User: The target is a dinitrogenase iron-molybdenum cofactor biosynthesis domain-containing protein from Mobiluncus.

Target sequence: MDMKLDIRSRNVATGELMNAAEEAQWLRNQLAPHAPAPTQALVVAVNVDGTTVGGGLGRAREIAVASVTPDGKLSQWRVEGVGWDVWHDQGPHGSHHGRIVSFMRENQVSVVVSGHAGPPMVRTLLKLGILPVLGVGGDAQDAARSAAAEYREMLAQSAG

Starting nanobody: QVQLVESGGGLAKPGGSLRLSCVATGTIPEILAMGWYRQAPGKDRELVAEITSGGSTNYADSVKGRFTISRDDAKNAVYLQMSDLKSEDTAVYYCNIFTMRKIGILSIYAEYWGQGTRVTVSS

This is the structural model for those sequences.
């Protein structure tokens, strides 16, 4: 392999230079200890604006929580009012992260979908074994199914 | 690879203004956000301002109303207009970009940092 073709980036959580294979393995190592059995449904949280994916996770007004089966069936879709937009504006951002973390842990969330989240929040989610799926718009339930598929693909990564 | 080049730092008096610039060059993955962090001597690096690809901004409480972040997508540049400078704004300011790239269906997130530009505010 030519070293000029071995593109590296700084891992968002560790700051270490990694190529694509190293990044994927690092992510698998973060997720695997927290993953449900492959035959069980995944819990997905979606920042929602009505029926579509919302913008910034830290300012979410509502979070949808649902289960997605291994074959992609979505169920138990419920929308929780969280009011993080109010909390975001009211003080030290560190305590705001704690509220978001508590929500994710209480609901056993494996995957979070949002239009955006900042690097500090992404680092926090990854350290908790929660996969952030960002840069997403459109139908929220479709996004939940797609994010669950992404999670399962990461954990199922073939050896070759 | 990606390189970030900051400029615009220097010495200012209290109440003065400075404008920081940062340009990203190289093979740049999809940018989700650009921002500025600062680190004063003996302190942890802290977020100053961030602007997302959708245009949403976030500011540290200590700079709200005094600093304005903006970007130029054509140049892959981010700017920090600093007004009403105070001595507590003295720090090294670092440009940051937050990126995503796809490997198949998988999303990989990464950060890139500039080398920093010093801002000193003193009477």
């Amino acid at each position: 392999m030519d070293m000029k073709l071995d593109i590296r980036s700084r891992n968002v959580a560790t700051g270490e230079l990694m190529n694509a294979a190293e990044e994927a393995q690092w992510l698998r190592n973060q997720l695997a200890p927290h993953a449900p059995a492959p035959t069980q449904a995944l819990v997905v949280a979606v920042n929602v604006d009505g029926t579509t994916v919302g913008g910034g996770l830290g300012r979410a007004r509502e979070i949808a929580v649902a289960s997605v089966t291994p074959d992609g069936k979505l169920s138990q879709w419920r929308v929780e009012g969280v009011g993080w937009d109010v909390w975001h504006d009211q003080g030290p951002h560190g305590s705001h992260h704690g509220r978001i973390v508590s929500f994710m842990r209480e609901n056993q969330v494996s995957v979070v979908v949002s239009g955006h989240a900042g690097p500090p929040m992404v680092r926090t989610l990854l350290k908790l074994g929660i996969l952030p799926v960002l840069g997403v718009g459109g139908d929220a339930q479709d996004a939940a199914r797609s994010a669950a598929a992404e999670y399962r693909e990461m954990l199922a990564q073939s050896a070759g | 690879q990606v390189q970030l080049v900051e400029s615009g730092g220097g010495l200012a008096k209290p109440g003065g203004s400075l404008r920081l610039s940062c340009v990203a060059t190289g093979t740049i993955p999809e940018i989700l956000a650009m921002g500025w962090y600062r680190q004063a001597p003996g302190k942890d690096r802290e977020l100053v301002a961030e602007i997302t690809s959708g245009g949403s901004t976030n500011y540290a409480d200590s700079v709200k109303g005094r600093f304005t972040i903006s970007r130029d997508d054509a140049k892959n540049a981010v700017y920090l207009q600093m007004s009403d400078l105070k001595s507590e704004d003295t720090a090294v300011y670092y440009c940051n970009i937050f990126t995503m790239r796809k490997i198949g269906i998988l999303s990989i997130y990464a950060e890139y940092w500039g080398q920093g530009t010093r801002v000193t505010v003193s009477s």

Expert: All structures and binding effects here are computed predictions, not experimental measurements.

User: What's the binding verdict on glycine in place of the binder's Ala110?

Expert: Unfavorable: much weaker predicted binding, so the starting design remains the current lead. In CDR3, Ala110 grazes target Ser9, Arg10 and Val12. With glycine, the binder shifts, leaving this position near target Glu23 and Trp26 and losing packing on target His116, Val12 and Ala20. Added flexibility may let this version of the loop settle differently.

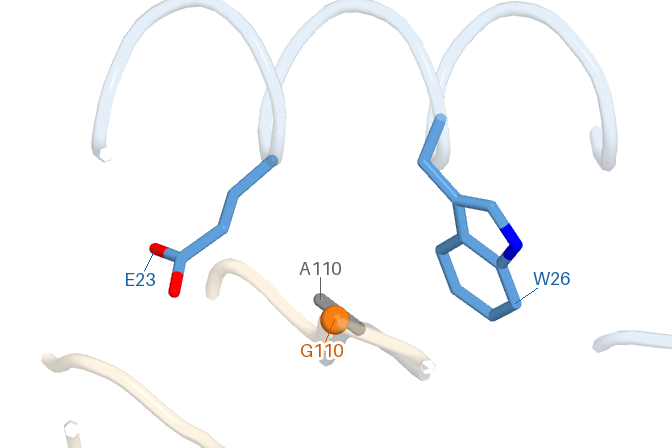
Glycine (orange) in place of Ala110 (gray), with target Glu23 and Trp26 (blue) and the old binder overlaid on the new pose. These views use one predicted model apiece and draw its polar contacts as dashes; the text follows the consensus of the predictions, so the two can differ.

User: I'm thinking about threonine in place of Glu50, tyrosine in place of Leu106 and aspartate in place of Ile108. Worth it?

Expert: Probably not; binding is predicted to fall sharply. In the current lead, Glu50 hydrogen-bonds to target His116, while Leu106 and Ile108 rest against target helices. The mutant has no reliable pose, so blame can't be assigned.

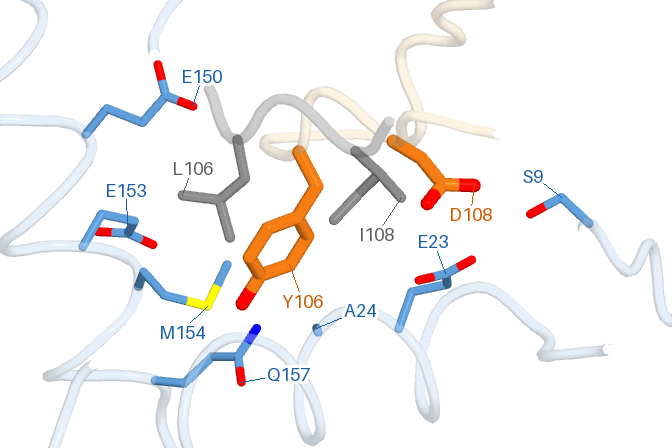
Tyrosine and aspartate in place of Leu106 and Ile108, overlaid on the earlier pose near target Glu23, Glu150 and Met154.

User: Would you keep or drop tyrosine in place of Glu50?

Expert: Either way; predicted binding holds level, and the current lead stays. This CDR2 position trades its hydrogen bond to target His116 for packing against target Gly118, Pro119 and Pro120. Aromatic rings suit proline surfaces, which may offset the loss.

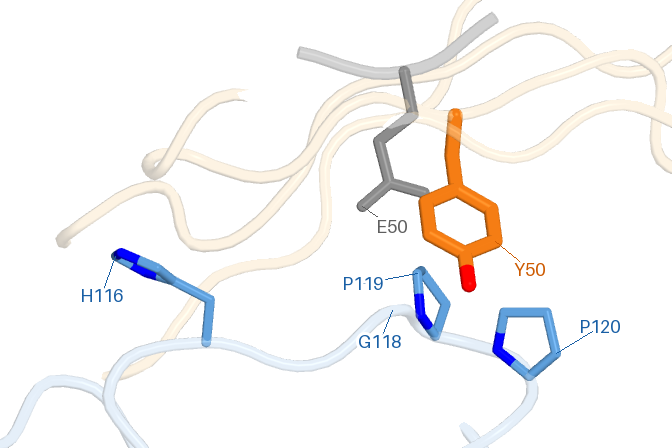
Tyrosine in place of Glu50, with target His116, Gly118, Pro119 and Pro120.

User: Verdict on alanine in place of Asn96?

Expert: Highly detrimental, by prediction. Asn96 has no stable target contact, yet the mutant can't be placed with confidence. Contacts don't explain this; perhaps the asparagine supports the base of CDR3.

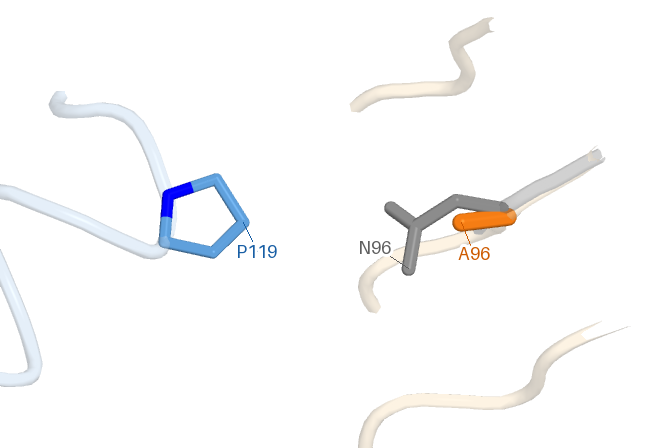
Alanine in place of Asn96, overlaid on the earlier pose with target Pro119.

User: Does binding strengthen with glutamate in place of Gly54, leucine in place of Ile108 and phenylalanine in place of Tyr109?

Expert: No, modelled binding gets weaker. Phenylalanine still lies against target Pro132 and Leu134, but tyrosine's hydrogen bonds to their backbone are gone. The pose shifts, position 108 moves from target Glu23 to Ala20, and the binder's Glu54 makes only glancing contact. The missing hydroxyl may matter, though it isn't tested alone.

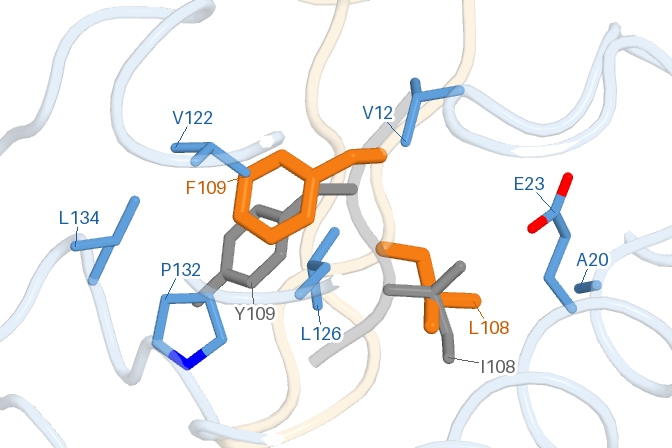
Phenylalanine and leucine in place of Tyr109 and Ile108, with target Ala20, Pro132 and Leu134.

User: What's the binding verdict on serine in place of Glu111?

Expert: Unfavorable: weaker binding is expected. Glu111 pairs backbones with target Arg10, packs against target Val12 and Pro119, and forms a salt bridge with target Arg123. The serine mutant docks differently and loses all of these, plausibly because serine is short and uncharged.

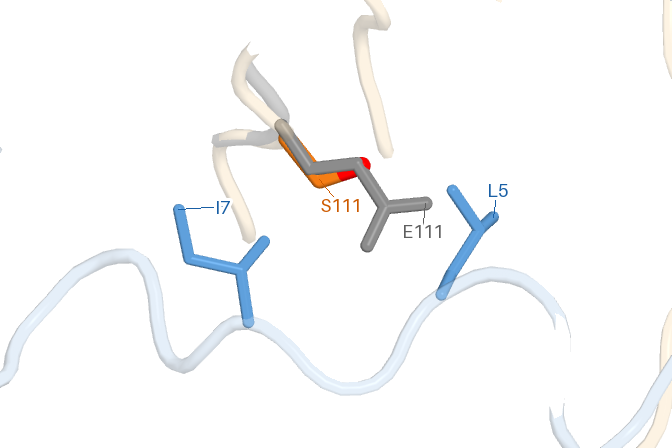
Serine in place of Glu111, with target Leu5 and Ile7 and the old binder overlaid on the new pose.

User: How about aspartate in place of Glu50, isoleucine in place of Phe98 and serine in place of Tyr109? Worth it?

Expert: Probably not; predicted binding drops steeply, and no dependable pose emerges. Phe98 normally covers target Val12, Pro119, Val122 and Leu134, and the binder's Tyr109 shares that hydrophobic patch. Removing both rings probably hurts, but the three mutations can't be separated.

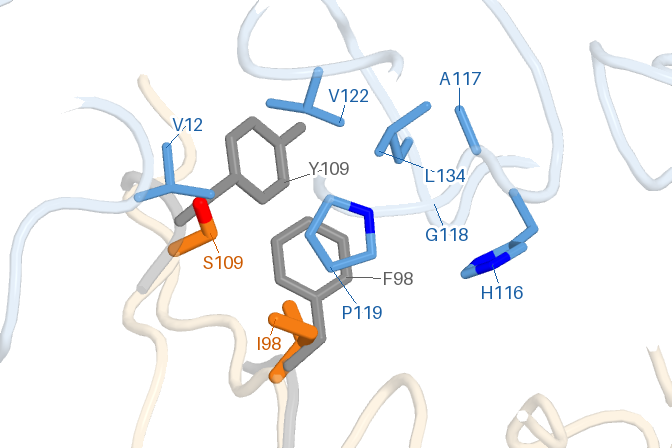
Serine and isoleucine in place of Tyr109 and Phe98, overlaid on the earlier pose near target Val12, Pro119 and Leu134.

User: Would you keep or drop the mutant with arginine in place of Glu30, aspartate in place of Gly54 and methionine in place of Leu106?

Expert: Keep it; predicted binding improves, making it the current lead. In CDR1, Arg30 reaches target Gly135 and hydrogen-bonds to its backbone, where glutamate had no lasting contact. Met106 retains target Met154 but exchanges target Glu150 and Glu153 for Ala24. Asp54 finds no steady partner, while the binder's Asn58 gains a hydrogen bond to target Arg59. Arginine's reach may help, but the credit belongs to the set.

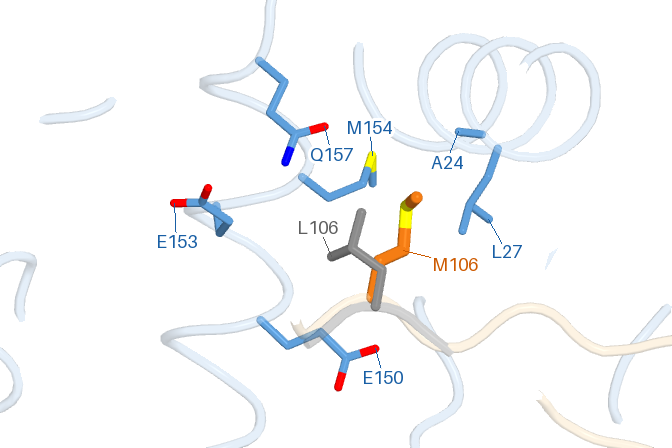
Methionine in place of Leu106, with target Ala24, Glu150, Glu153 and Met154.

User: Verdict on tyrosine in place of Ser107?

Expert: Detrimental to predicted binding. Ser107 hydrogen-bonds to target Glu150 through both backbone and side chain. Tyrosine keeps a hydrogen bond and adds packing on target Val133 and Glu150, but loses the backbone bond. Its bulk may disturb CDR3, since the binder's Phe98 also leaves target Leu134.

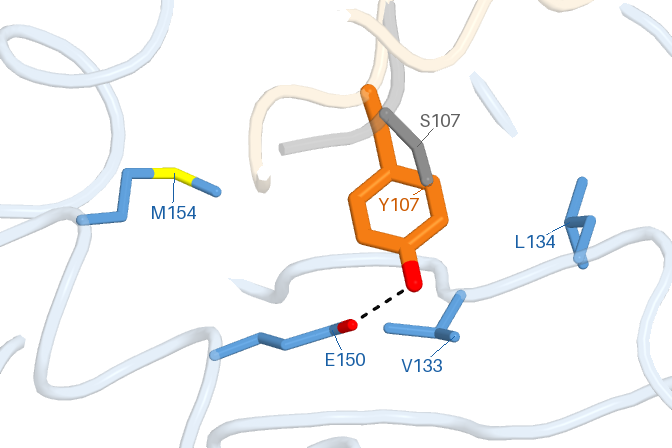
Tyrosine in place of Ser107, with target Val133 and Glu150.

User: Does tyrosine in place of Thr52 strengthen binding?

Expert: Yes, it strengthens predicted binding, and this mutant becomes the current lead. Both side chains lean on target His116, but a ring probably offers the histidine a broader face. Elsewhere, the binder's Asn58 switches from target Arg59 to His88, and its Phe98 regains target Val12.

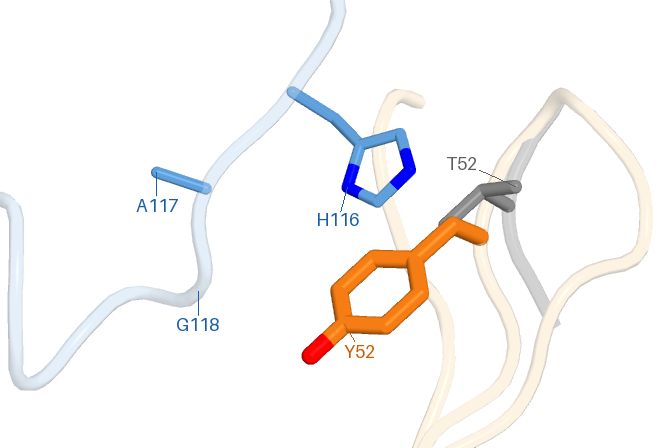
Tyrosine in place of Thr52, with target His116, Ala117 and Gly118.

User: What's the binding verdict on histidine in place of Asn58?

Expert: Indifferent: no real change is predicted, so Asn58 stays. Histidine preserves the hydrogen bond to target His88 and adds packing against target His88 and His93, apparently for little return.

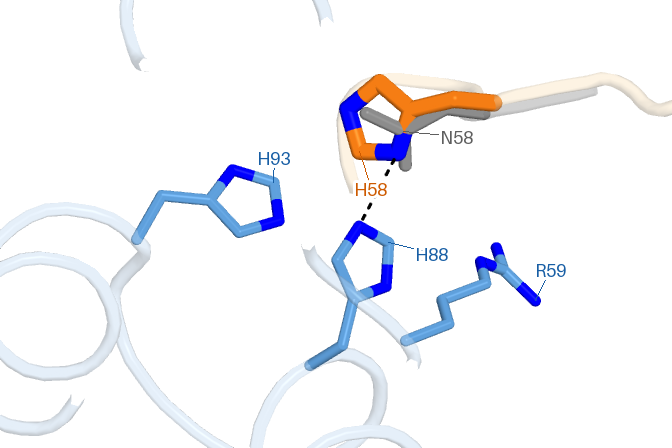
Histidine in place of Asn58, with target Arg59, His88 and His93.

User: I'm considering threonine in place of Leu32, serine in place of Asn58 and tryptophan in place of Glu111. Worth it?

Expert: Probably not; a large fall in binding is predicted. Thr32 loses the packing on target Leu134, and Ser58 the hydrogen bond to target His88. Trp111 lies against target Arg123 but cannot form a salt bridge. Any of these losses could contribute.

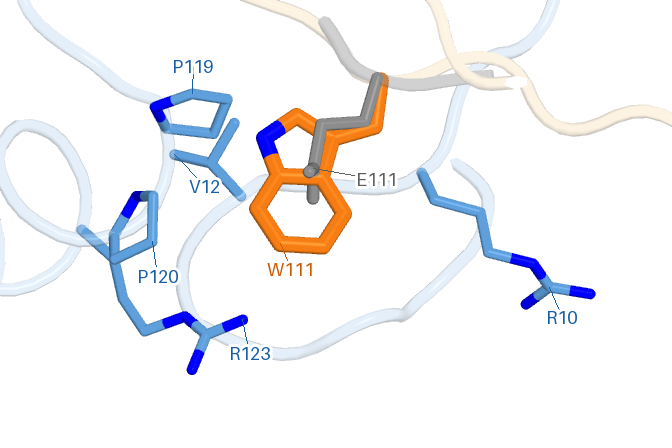
Tryptophan in place of Glu111, with target Arg10, Val12, Pro119 and Arg123.

User: Would you keep or drop glycine in place of Ala110 on the current lead?

Expert: Keep it; computed binding improves, and this is now the current lead. Glycine stays lightly against target Ser9 and Arg10 and also brushes Val12. The binder's Arg101, Ile105 and Met106 gain packing on target Ala20, Ala149 and Glu153, respectively, although its Lys102 loses a salt bridge to target Glu150. The same mutation badly hurts the starting design, so the intervening changes may hold the pose while a more flexible CDR3 adjusts.

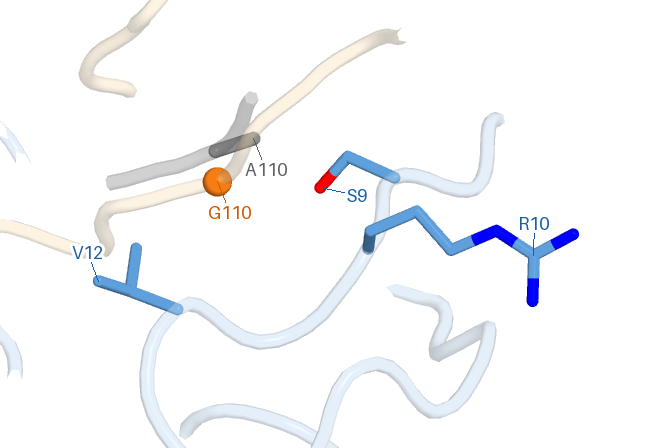
Glycine in place of Ala110, with target Ser9, Arg10 and Val12.

User: Verdict on leucine in place of Glu50, glutamine in place of Thr57 and valine in place of Phe98?

Expert: Detrimental, according to the prediction. Position 50 makes little contact either way, and Gln57 loses a backbone hydrogen bond to target Arg59. Val98 only skims target Pro119, where phenylalanine spans the hydrophobic patch. Valine may be too small, though its effect isn't isolated.

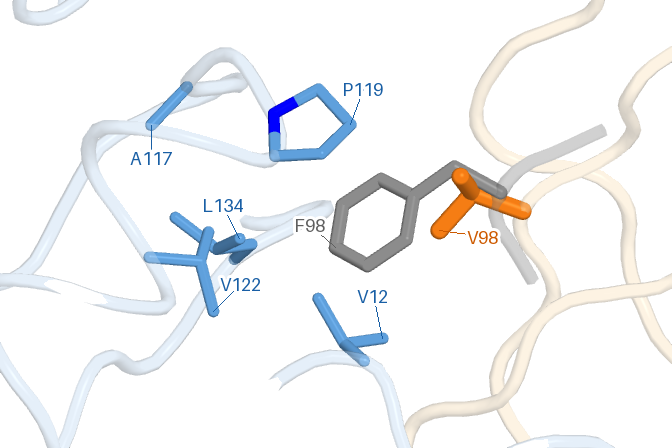
Valine in place of Phe98, with target Val12, Pro119, Val122 and Leu134.

User: Does histidine in place of Lys102 strengthen binding?

Expert: No, predicted binding stays about the same, and Lys102 remains. Lysine now only grazes target Glu150, and histidine only grazes target Leu5, so little seems to depend on either.

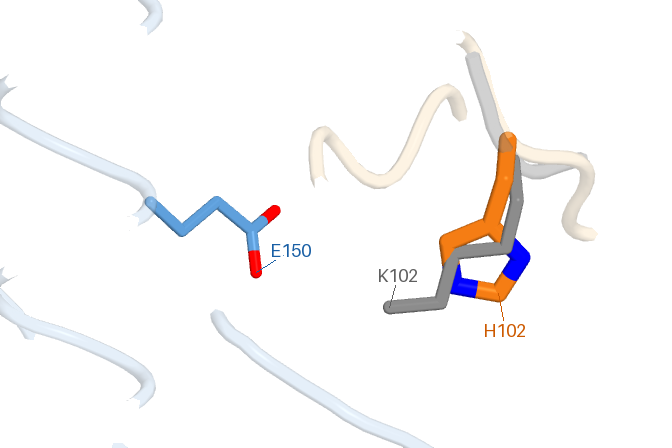
Histidine in place of Lys102, with target Glu150.

User: What's the binding verdict on tyrosine in place of Asp54?

Expert: Unfavorable: far weaker modelled binding. In the current lead, Asp54 hydrogen-bonds to target His116. Tyrosine finds no stable partner, the pose shifts, and the binder's Ser56 and Asn58 lose their bonds to target His116 and His88. A bulky ring seems to disrupt this polar CDR2 network.

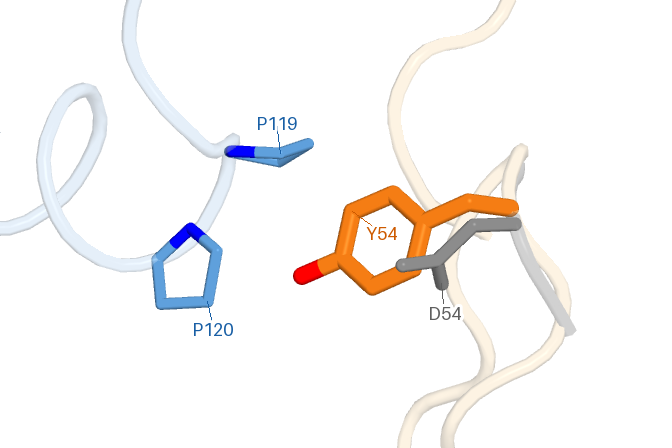
Tyrosine in place of Asp54, with target Pro119 and Pro120 and the old binder overlaid on the new pose.

User: I'm thinking about methionine in place of Ser107. Worth it?

Expert: Probably not; binding is expected to fall greatly. Methionine packs against target Val133 and Leu134 but gives up the hydrogen bonding to target Glu150. The binder shifts, and its Arg30, Leu32 and Tyr52 lose contacts. Together with the tyrosine mutant, this suggests position 107 needs something small and polar.

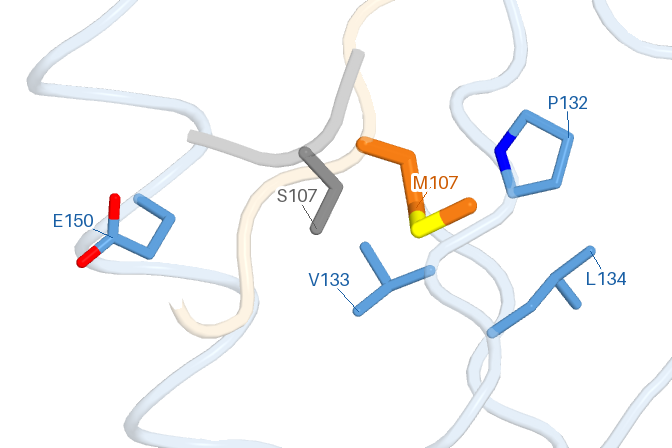
Methionine in place of Ser107, with target Val133, Leu134 and Glu150.

User: Which design comes out best, and what does this target want?

Expert: The best carries Arg30, Tyr52, Asp54, Met106 and Gly110, with a confidently modelled interface and far better predicted binding than the start.

Final sequence: QVQLVESGGGLAKPGGSLRLSCVATGTIPRILAMGWYRQAPGKDRELVAEIYSDGSTNYADSVKGRFTISRDDAKNAVYLQMSDLKSEDTAVYYCNIFTMRKIGIMSIYGEYWGQGTRVTVSS

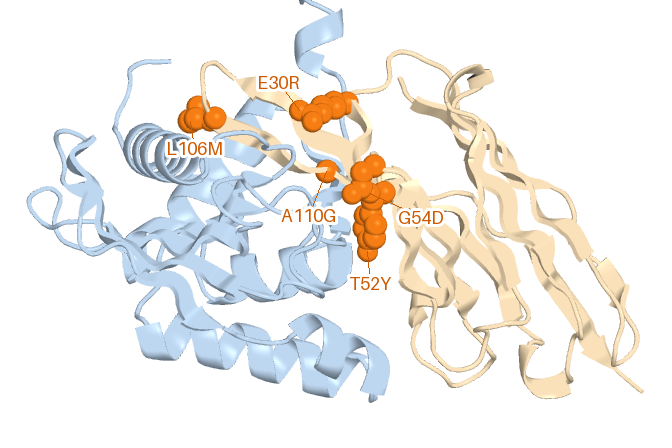
The final complex, with the target pale blue, the binder pale orange and the changed side chains as orange spheres.

The predictions favor a CDR3 with aromatic Phe98 and Tyr109 over the target's hydrophobic patch around Leu134, the tyrosine also bonding to its backbone. They favor small, polar Ser107 at target Glu150, acidic Glu111 at target Arg123, and nonpolar side chains at binder positions 105, 106 and 108 against the helices. In CDR2, they favor aromatic Tyr52 and compact, polar Asp54 around target His116, with asparagine or histidine at 58 bonding to target His88. In CDR1, the best design sets Arg30 and Leu32 against target Gly135 and Leu134. Support for binder positions 30, 32, 98, 106, 108 and 109 comes from contacts and combined mutations, and for 105 from contacts alone.

The predictions argue against bulky residues at binder position 107, tyrosine at 54, alanine at 96, and removing the charge at 111 or the rings at 98 and 109. Glycine at 110 depends on context: it is favored alongside the other retained mutations, but not on its own.